Antibody substitutions against an HPt domain-containing protein

The target is an HPt domain-containing protein from Silvanigrellales, and the sequence here may be just one domain of it. The site combines a largely hydrophobic helical surface with an acidic loop.

Target sequence: MIILNIKKDVPMTDNIKHINSQTIEGLKMLQEDGEPDFLADLIDTLLKTTPQKIVNIDNFLNQNDLVAASKESHSIKSSVRALGAEKLGNICQSLEDLKATNRVDDAKNIFSTLKEEYELVTKELNEIKGSLK

Starting antibody Fv: VH: QVQLVQSGAEVKKPGASVKVSCKASGYTFTSYALNWVRQAPGQGLEWMGEIKPSNGKTYYDEKFQGRVTMTRDTSISTAYMELSRLRSDDTAVYYCARTGRYRRYGLAYWGQGTTVTVSS VL: DIQMTQSPSFLSASVGDRVTITCRASQSIFIFLAWYQQKPEKAPKRLIYKAFELDSGVPSRFSGSGSGTEFTLTISSLQPEDFATYYCQQGLSLPWTFGQGTKLEIK

Backbone model:
Amino acid sequence: MIILNIKKDVPMTDNIKHINSQTIEGLKMLQEDGEPDFLADLIDTLLKTTPQKIVNIDNFLNQNDLVAASKESHSIKSSVRALGAEKLGNICQSLEDLKATNRVDDAKNIFSTLKEEYELVTKELNEIKGSLK
Amino acid sequence: QVQLVQSGAEVKKPGASVKVSCKASGYTFTSYALNWVRQAPGQGLEWMGEIKPSNGKTYYDEKFQGRVTMTRDTSISTAYMELSRLRSDDTAVYYCARTGRYRRYGLAYWGQGTTVTVSS
Amino acid sequence: DIQMTQSPSFLSASVGDRVTITCRASQSIFIFLAWYQQKPEKAPKRLIYKAFELDSGVPSRFSGSGSGTEFTLTISSLQPEDFATYYCQQGLSLPWTFGQGTKLEIK
């Protein structure tokens, strides 16, 4: 269920919070005794796999291939929303929404915002991972 | 290398019981839950239950509650699944399977399967 | 219990095609979704876990995505050895449950 049915009453007015803390707390509650740190594994997986997807989007945008860029953005969206990166997920959605257009310059502008938000998400995820020790 | 080796095929009459074994090797037997999954001919996968070998604690799907018993012998790294009061619709291949390092990530290792045929 | 529903139940495609199989959960399962391939008379083989992570040795033409209630398995360029039945399975809560399967046949 998700326990992640989740008390969505987390204050969205916390300034510059890039990771939903209730999502993270719900994930922490899934830790099984005797298993390696579960949340750290999820964070490591996202941080390991997302950089190449970002490189791929850059390449596809330089080729004017919005369909391919949209597919990569869709993949990032899924991963980051799973860890509570709601703003980054919304930016990925905005890029995905341009797939049937010829608005490559708009897509490049959104992509710049995507990269900025990803850096902030990475910083918070690393802080969260460090606190698990 | 993780290996799960199951006992051989069985033919049973309705009303009988069957006990399938699953011998584990290549890992610390007590560290991972073992699962049993069956598949009737031409049908999908049906999870039956799991056992924690360290303490013998079980969880059974409600469909099998009262007919299935899962046990283990840690001295020989072997798990057992016994299904009683067999019916013809219990004809299936029975698999044992183990998770990877995280049980919520699914069943990484599977036995070869044991065919159980129930016919009058 | 969490019900897993796959679509389509049956899929016919040609070598080289891109195919997509969808799995829906009756409630959010976050990323606790595994995909299995089963060839005739063989045990299932896990292909993907955590919705998108490829198991060791799985060809890169396989990919997974999704979270929450909707998930996809994609084969980017179908090969003859990909004839199989594919199952999704949720790992959030007991009892673990499988989708009904998608049988993939080559035209």

All structures and outcomes here are computed by a predictive model, not measured, and real binding may differ. Numbering is sequential along each chain.

The target's helices present L27, L30, F38, D41, L42, T45, S78 and A82, and its loop runs from E32 to D37. At the start, heavy-chain CDR-H3 meets the loop and the adjoining helical residues, while light-chain CDR-L1 and CDR-L2 cover the helices. Each candidate is built on, and compared with, the current lead, the best design so far.

The first candidate pairs heavy-chain R103Y with light-chain F30N and is expected to be a stronger binder. Heavy-chain Y103 gives up a salt bridge to target E32 but stays against it and keeps a backbone hydrogen bond to E35. Light-chain N30 trades the ring's contacts with target L4 and L27 for a hydrogen bond to the A82 backbone. Heavy-chain K52 also gains a salt bridge to target E32. Neither substitution can take sole credit, and both are carried forward.

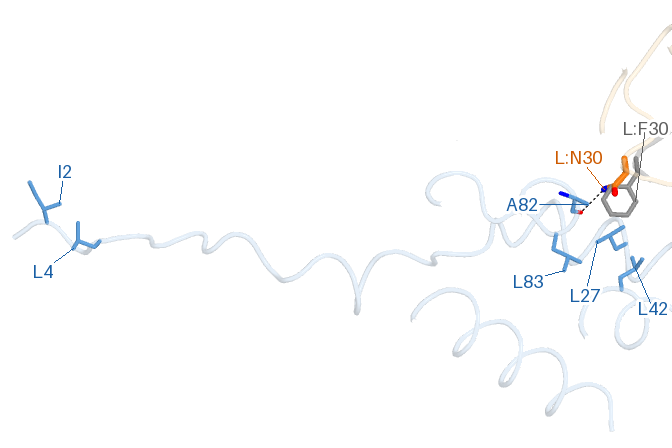
Light-chain F30N near target L4, L27 and A82, with the old side chain gray, the new one orange and target residues blue. These views use one predicted model apiece and draw its polar contacts as dashes; the discussion ignores those that don't recur across predictions.

Combining heavy-chain R104Q with light-chain F32T, K50W and E53N gives a large predicted loss. The model cannot place this candidate reliably, so only the old contacts guide us. Heavy-chain R104 and light-chain K50 form salt bridges to target E32 and D41 respectively, light-chain F32 sits among target L27, L30, F38 and L42, and light-chain E53 only grazes target T45. Removing both positive charges and the ring plausibly undermines loop and helix recognition together.

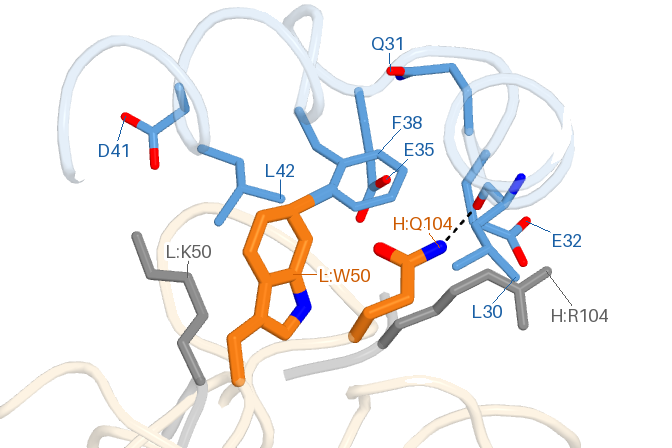
Heavy-chain R104Q and light-chain K50W with target L30, E32, D41 and L42.

Heavy-chain R101Y, Y102R and R104L with light-chain F32P are computed to be highly unfavorable, and no dependable complex emerges. In the current lead, heavy-chain R101 is peripheral, but Y102 lies against target E35, P36, F38 and D41. That ring disappears along with the heavy-chain R104 salt bridge and the light-chain F32 contacts, and proline may also distort CDR-L1.

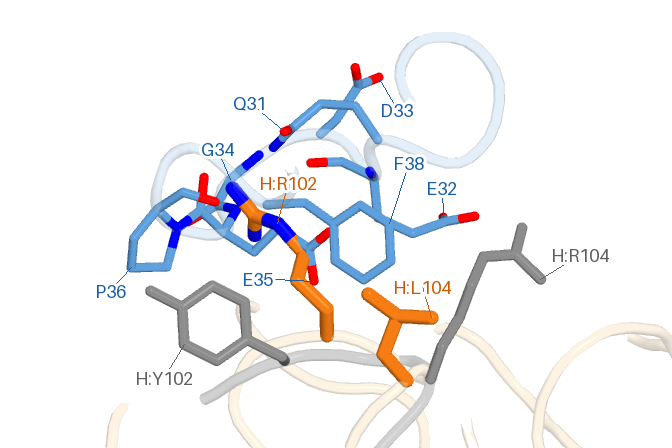
Heavy-chain Y102R and R104L, overlaid on the earlier design's pose, with target E32, E35, P36 and F38.

Heavy-chain R104I with light-chain N30F is predicted to diminish binding sharply, leaving the binding geometry uncertain. The outgoing arginine and asparagine hydrogen-bond to the target backbone at L30 and A82 respectively. Neither hydrophobic replacement can make such a side-chain bond or pair with target E32.

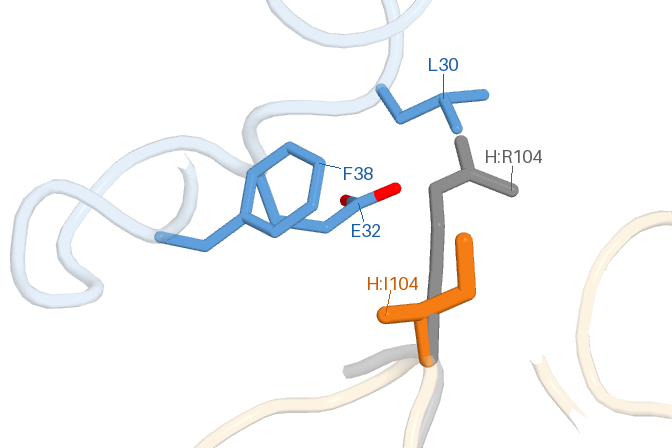
Heavy-chain R104I with target L30, E32 and F38.

Heavy-chain R104E alone is far inferior by the score. Arginine here rests against target L30 and F38, bonds to the L30 backbone and pairs with E32. There is no trustworthy placement for the glutamate, but it would presumably face an acid with another acid. This isolates the position as important, although charge reversal is a particularly harsh test.

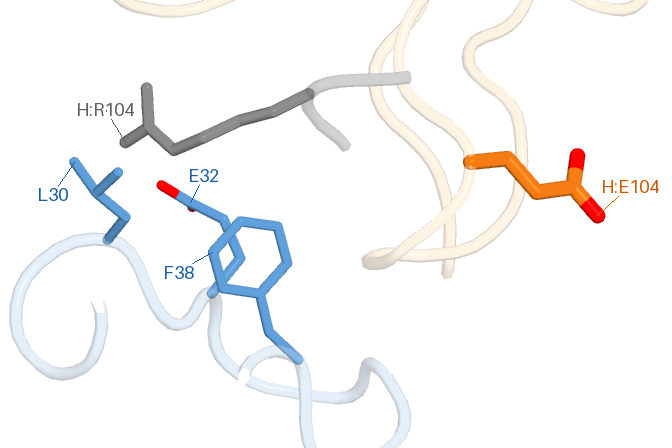
Heavy-chain R104E, overlaid on the earlier design's pose, with target L30, E32 and F38.

The candidate with heavy-chain Y102F and light-chain I31Y is expected to be a weaker binder. Without the hydroxyl, heavy-chain F102 keeps target P36, F38 and D41 but loses E35. Light-chain Y31 leaves target L42 and A82 for T45 and S79, hydrogen-bonding to T49 and S79. The new bonds apparently do not compensate, though either substitution could be responsible.

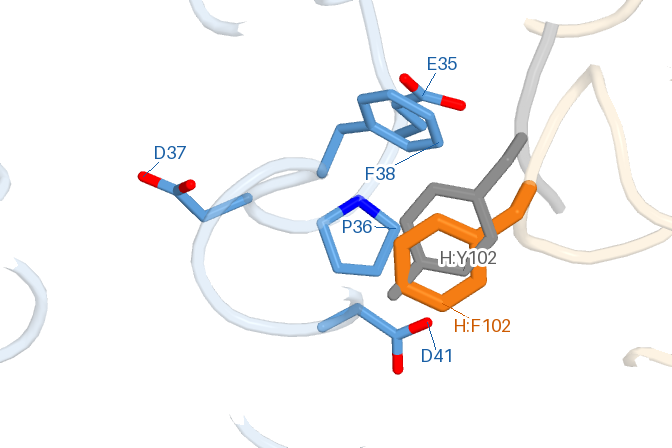
Heavy-chain Y102F with target E35, P36, F38 and D41.

Heavy-chain K52R, in CDR-H2, leaves predicted binding about the same. Lysine and arginine both form the salt bridge to target E32, which suggests that either positive side chain will serve. The current lead stays.

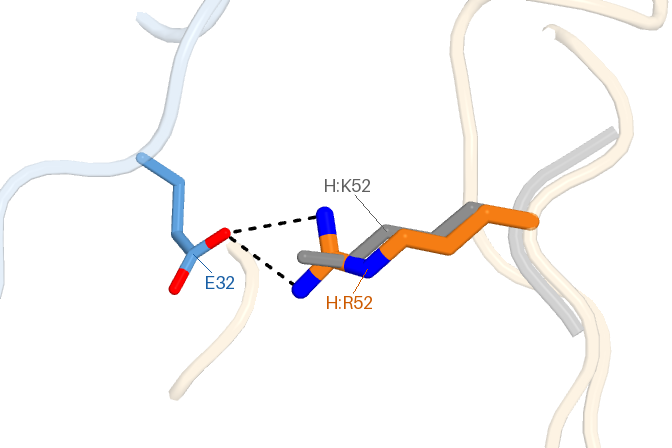
Heavy-chain K52R with target E32.

Heavy-chain Y102G and R104A together bring a large predicted loss, with no reliable arrangement of the complex. Glycine and alanine offer nothing to replace the ring against target P36 and F38 or the charge beside E32. Glycine may also make CDR-H3 more flexible.

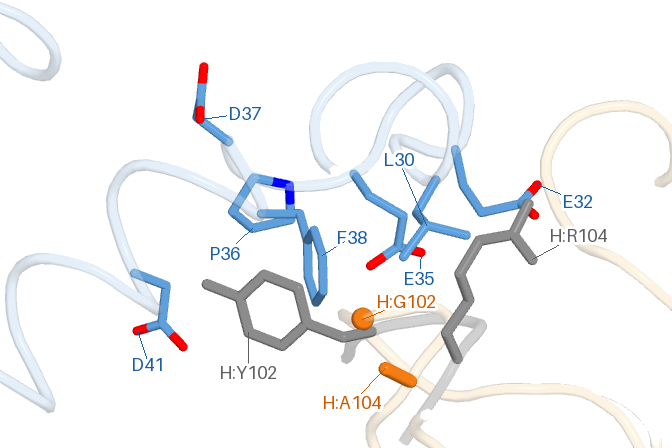
Heavy-chain Y102G and R104A with target L30, E32, P36 and F38.

Heavy-chain Y102H with R104L is computed to be strongly unfavorable. Again the new contacts cannot be read with confidence. These side chains retain more bulk than glycine and alanine, but leucine cannot pair with target E32 or bond to the L30 backbone, so bulk alone seems insufficient.

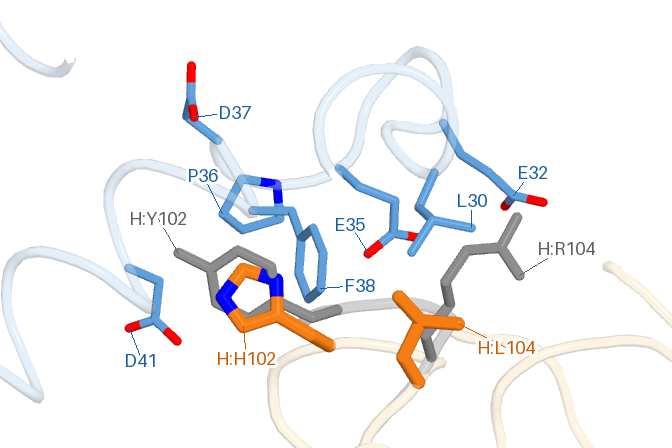
Heavy-chain Y102H and R104L with target L30, E32, P36 and F38.

Heavy-chain K52R and L107F with light-chain I31V and W96Y are predicted to boost binding. Heavy-chain R52 keeps the salt bridge to target E32, while the shorter light-chain V31 now only brushes target L42 and A82. The other two positions, in CDR-H3 and CDR-L3, have no persistent target contact before or after, and heavy-chain R104 and Y105 lose touch with target F38. The contacts do not explain the gain. All four substitutions enter the current lead.

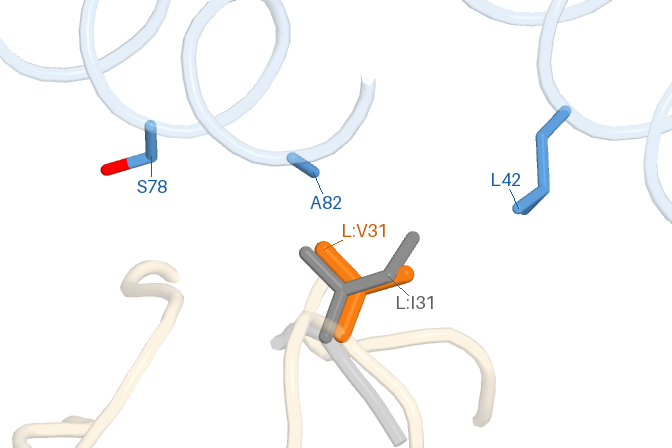
Light-chain I31V with target L42, S78 and A82.

Light-chain N30F on its own is inferior by the score. The restored phenylalanine leans against target L27 but gives up the contact and backbone hydrogen bond with A82. This suggests that a small, well-placed polar group is worth more here than added hydrophobic surface.

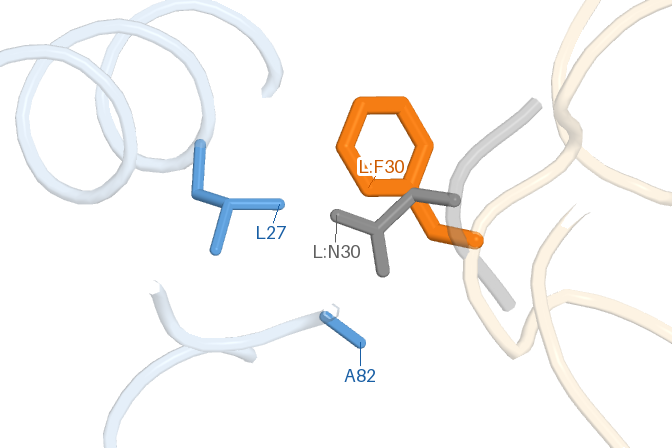
Light-chain N30F with target L27 and A82.

Heavy-chain S31T, R101T and Y103H with light-chain K50R produce a predicted loss. Heavy-chain T31 drops a faint contact with target G34, while heavy-chain T101 retains target P36 and heavy-chain H103 adds a hydrogen bond to target E35. Light-chain R50 preserves the lysine's contacts with target D41, L42 and T45. Elsewhere, light-chain V31 and F52 settle against target A82, but light-chain N30 loses its hold there and F32 parts from target L27. Those indirect losses may be the cost.

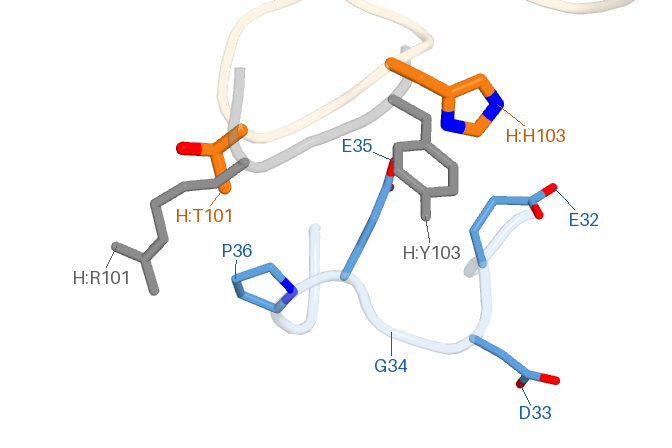
Heavy-chain Y103H and R101T with target E32, E35 and P36.

Heavy-chain L34I is computed to be roughly neutral. Neither side chain at this CDR-H1 position engages the target steadily, and light-chain F52 shifts from target T45 to S79 without apparent consequence. The substitution is not kept.

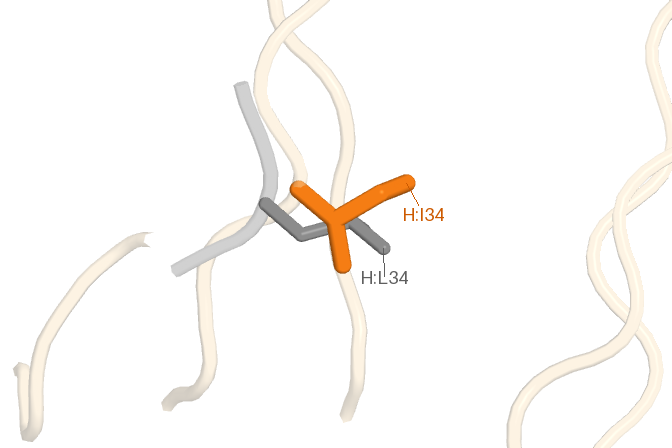
Heavy-chain L34I, with no target residue near enough to be drawn.

With light-chain L33F, the next candidate is expected to be a stronger binder and becomes the current lead. Neither residue makes lasting contact with the target, and heavy-chain Y105 loses its hydrogen bond to target D41, so the contacts offer no explanation. The larger ring might support CDR-L1 from beneath, but that is conjecture.

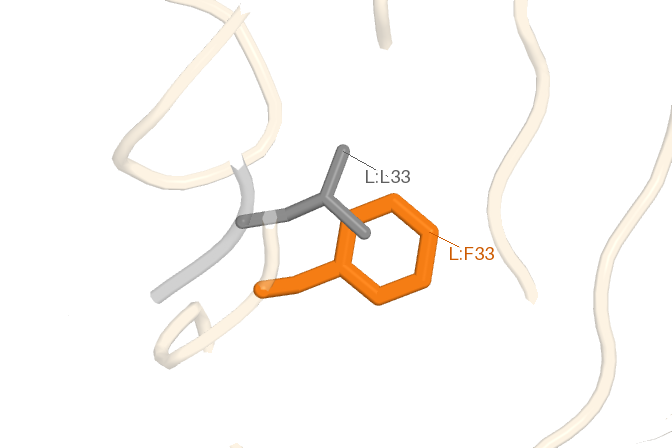
Light-chain L33F, with no target residue near enough to be drawn.

Light-chain N30F and V31I are predicted to diminish binding greatly. The phenylalanine reaches target L42, S79, A82 and L83 but lacks the backbone hydrogen bond, while isoleucine touches L42 as valine does. Across the interface, heavy-chain R101 and Y102 leave target P36 and bond to D37. This wider rearrangement may be why the loss exceeds that of light-chain N30F alone, though the parent design also differs.

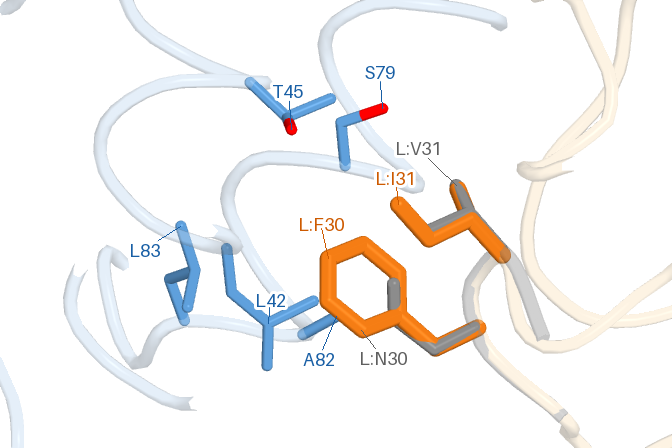
Light-chain N30F and V31I, with the old binder overlaid on the new pose, near target L42, S79, A82 and L83.

Heavy-chain Y102H by itself is far inferior by the score. Histidine meets the same target residues as tyrosine, P36, F38 and D41, but neighboring heavy-chain Y103 loses its backbone hydrogen bond to target E35. The smaller, more polar ring probably seats CDR-H3 less well against the loop.

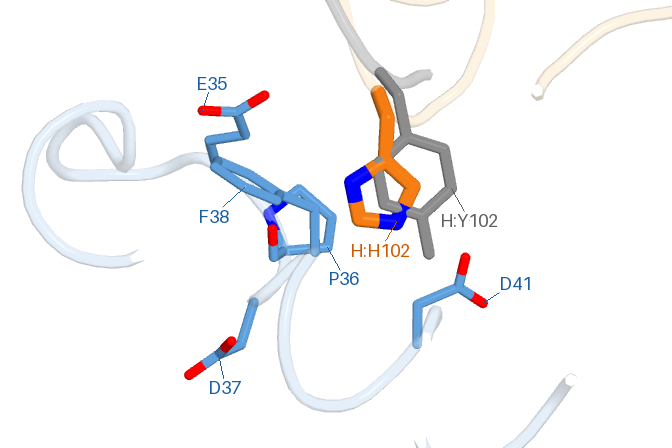
Heavy-chain Y102H with target E35, P36, F38 and D41.

Heavy-chain L34M and Y103R with light-chain N30F and V31L give a large predicted loss. Heavy-chain M34 has no steady target contact, and R103 regains the salt bridge to target E32 while giving up close packing with E35 and a hydrogen bond to the G34 backbone. Light-chain F30 lacks the bond to target A82, and light-chain L31 only skims target L42. Light-chain F32 and L92 also lose target L27 and L30 respectively. The added charge apparently cannot offset this loosening.

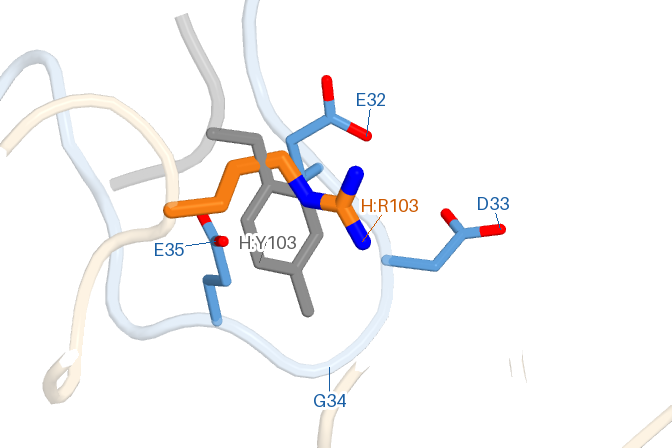
Heavy-chain Y103R with target E32, G34 and E35.

The best design overall is the candidate that introduced light-chain L33F. It also carries heavy-chain K52R, R103Y and L107F and light-chain F30N, I31V and W96Y. Its interface is confidently modelled, and it is expected to be a much stronger binder than the starting Fv.

Final sequence: VH: QVQLVQSGAEVKKPGASVKVSCKASGYTFTSYALNWVRQAPGQGLEWMGEIRPSNGKTYYDEKFQGRVTMTRDTSISTAYMELSRLRSDDTAVYYCARTGRYYRYGFAYWGQGTTVTVSS VL: DIQMTQSPSFLSASVGDRVTITCRASQSINVFFAWYQQKPEKAPKRLIYKAFELDSGVPSRFSGSGSGTEFTLTISSLQPEDFATYYCQQGLSLPYTFGQGTKLEIK

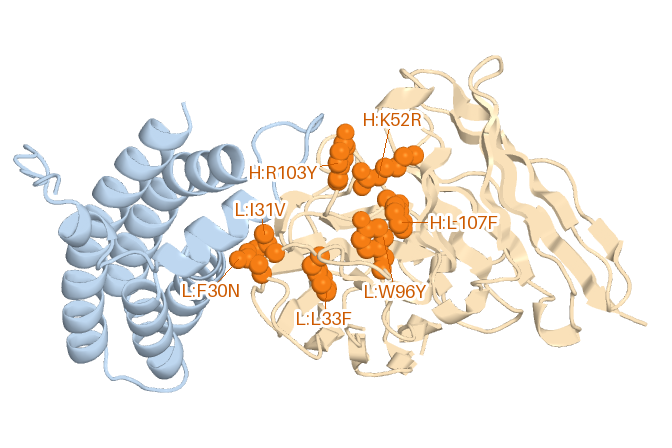
The whole final complex, with the target pale blue, the binder pale orange and side chains that differ from the start as orange spheres.

At the acidic loop, the predictions favor positive charge and aromatic rings. Heavy-chain R104 pairs with target E32 and bonds to the L30 backbone, and lysine or arginine at heavy-chain 52 also meets E32. Tyrosine is preferred at heavy-chain 102, against target P36, F38 and D41. Heavy-chain Y103 bonds to target G34 and E35, though its contribution is never isolated.

On the helices, the predictions favor asparagine at light-chain 30, bonded to the backbone of target A82. The best design also keeps a small hydrophobic residue at light-chain 31 beside target L42, an aromatic at light-chain 32 over target L27, L30 and F38, and a positive charge at light-chain 50 facing target D41, although none is tested alone. Away from direct contact, phenylalanine is favored at light-chain 33.

The predictions argue against removing heavy-chain R104, placing histidine at heavy-chain 102, and trading the hydrogen bond at light-chain 30 for hydrophobic bulk.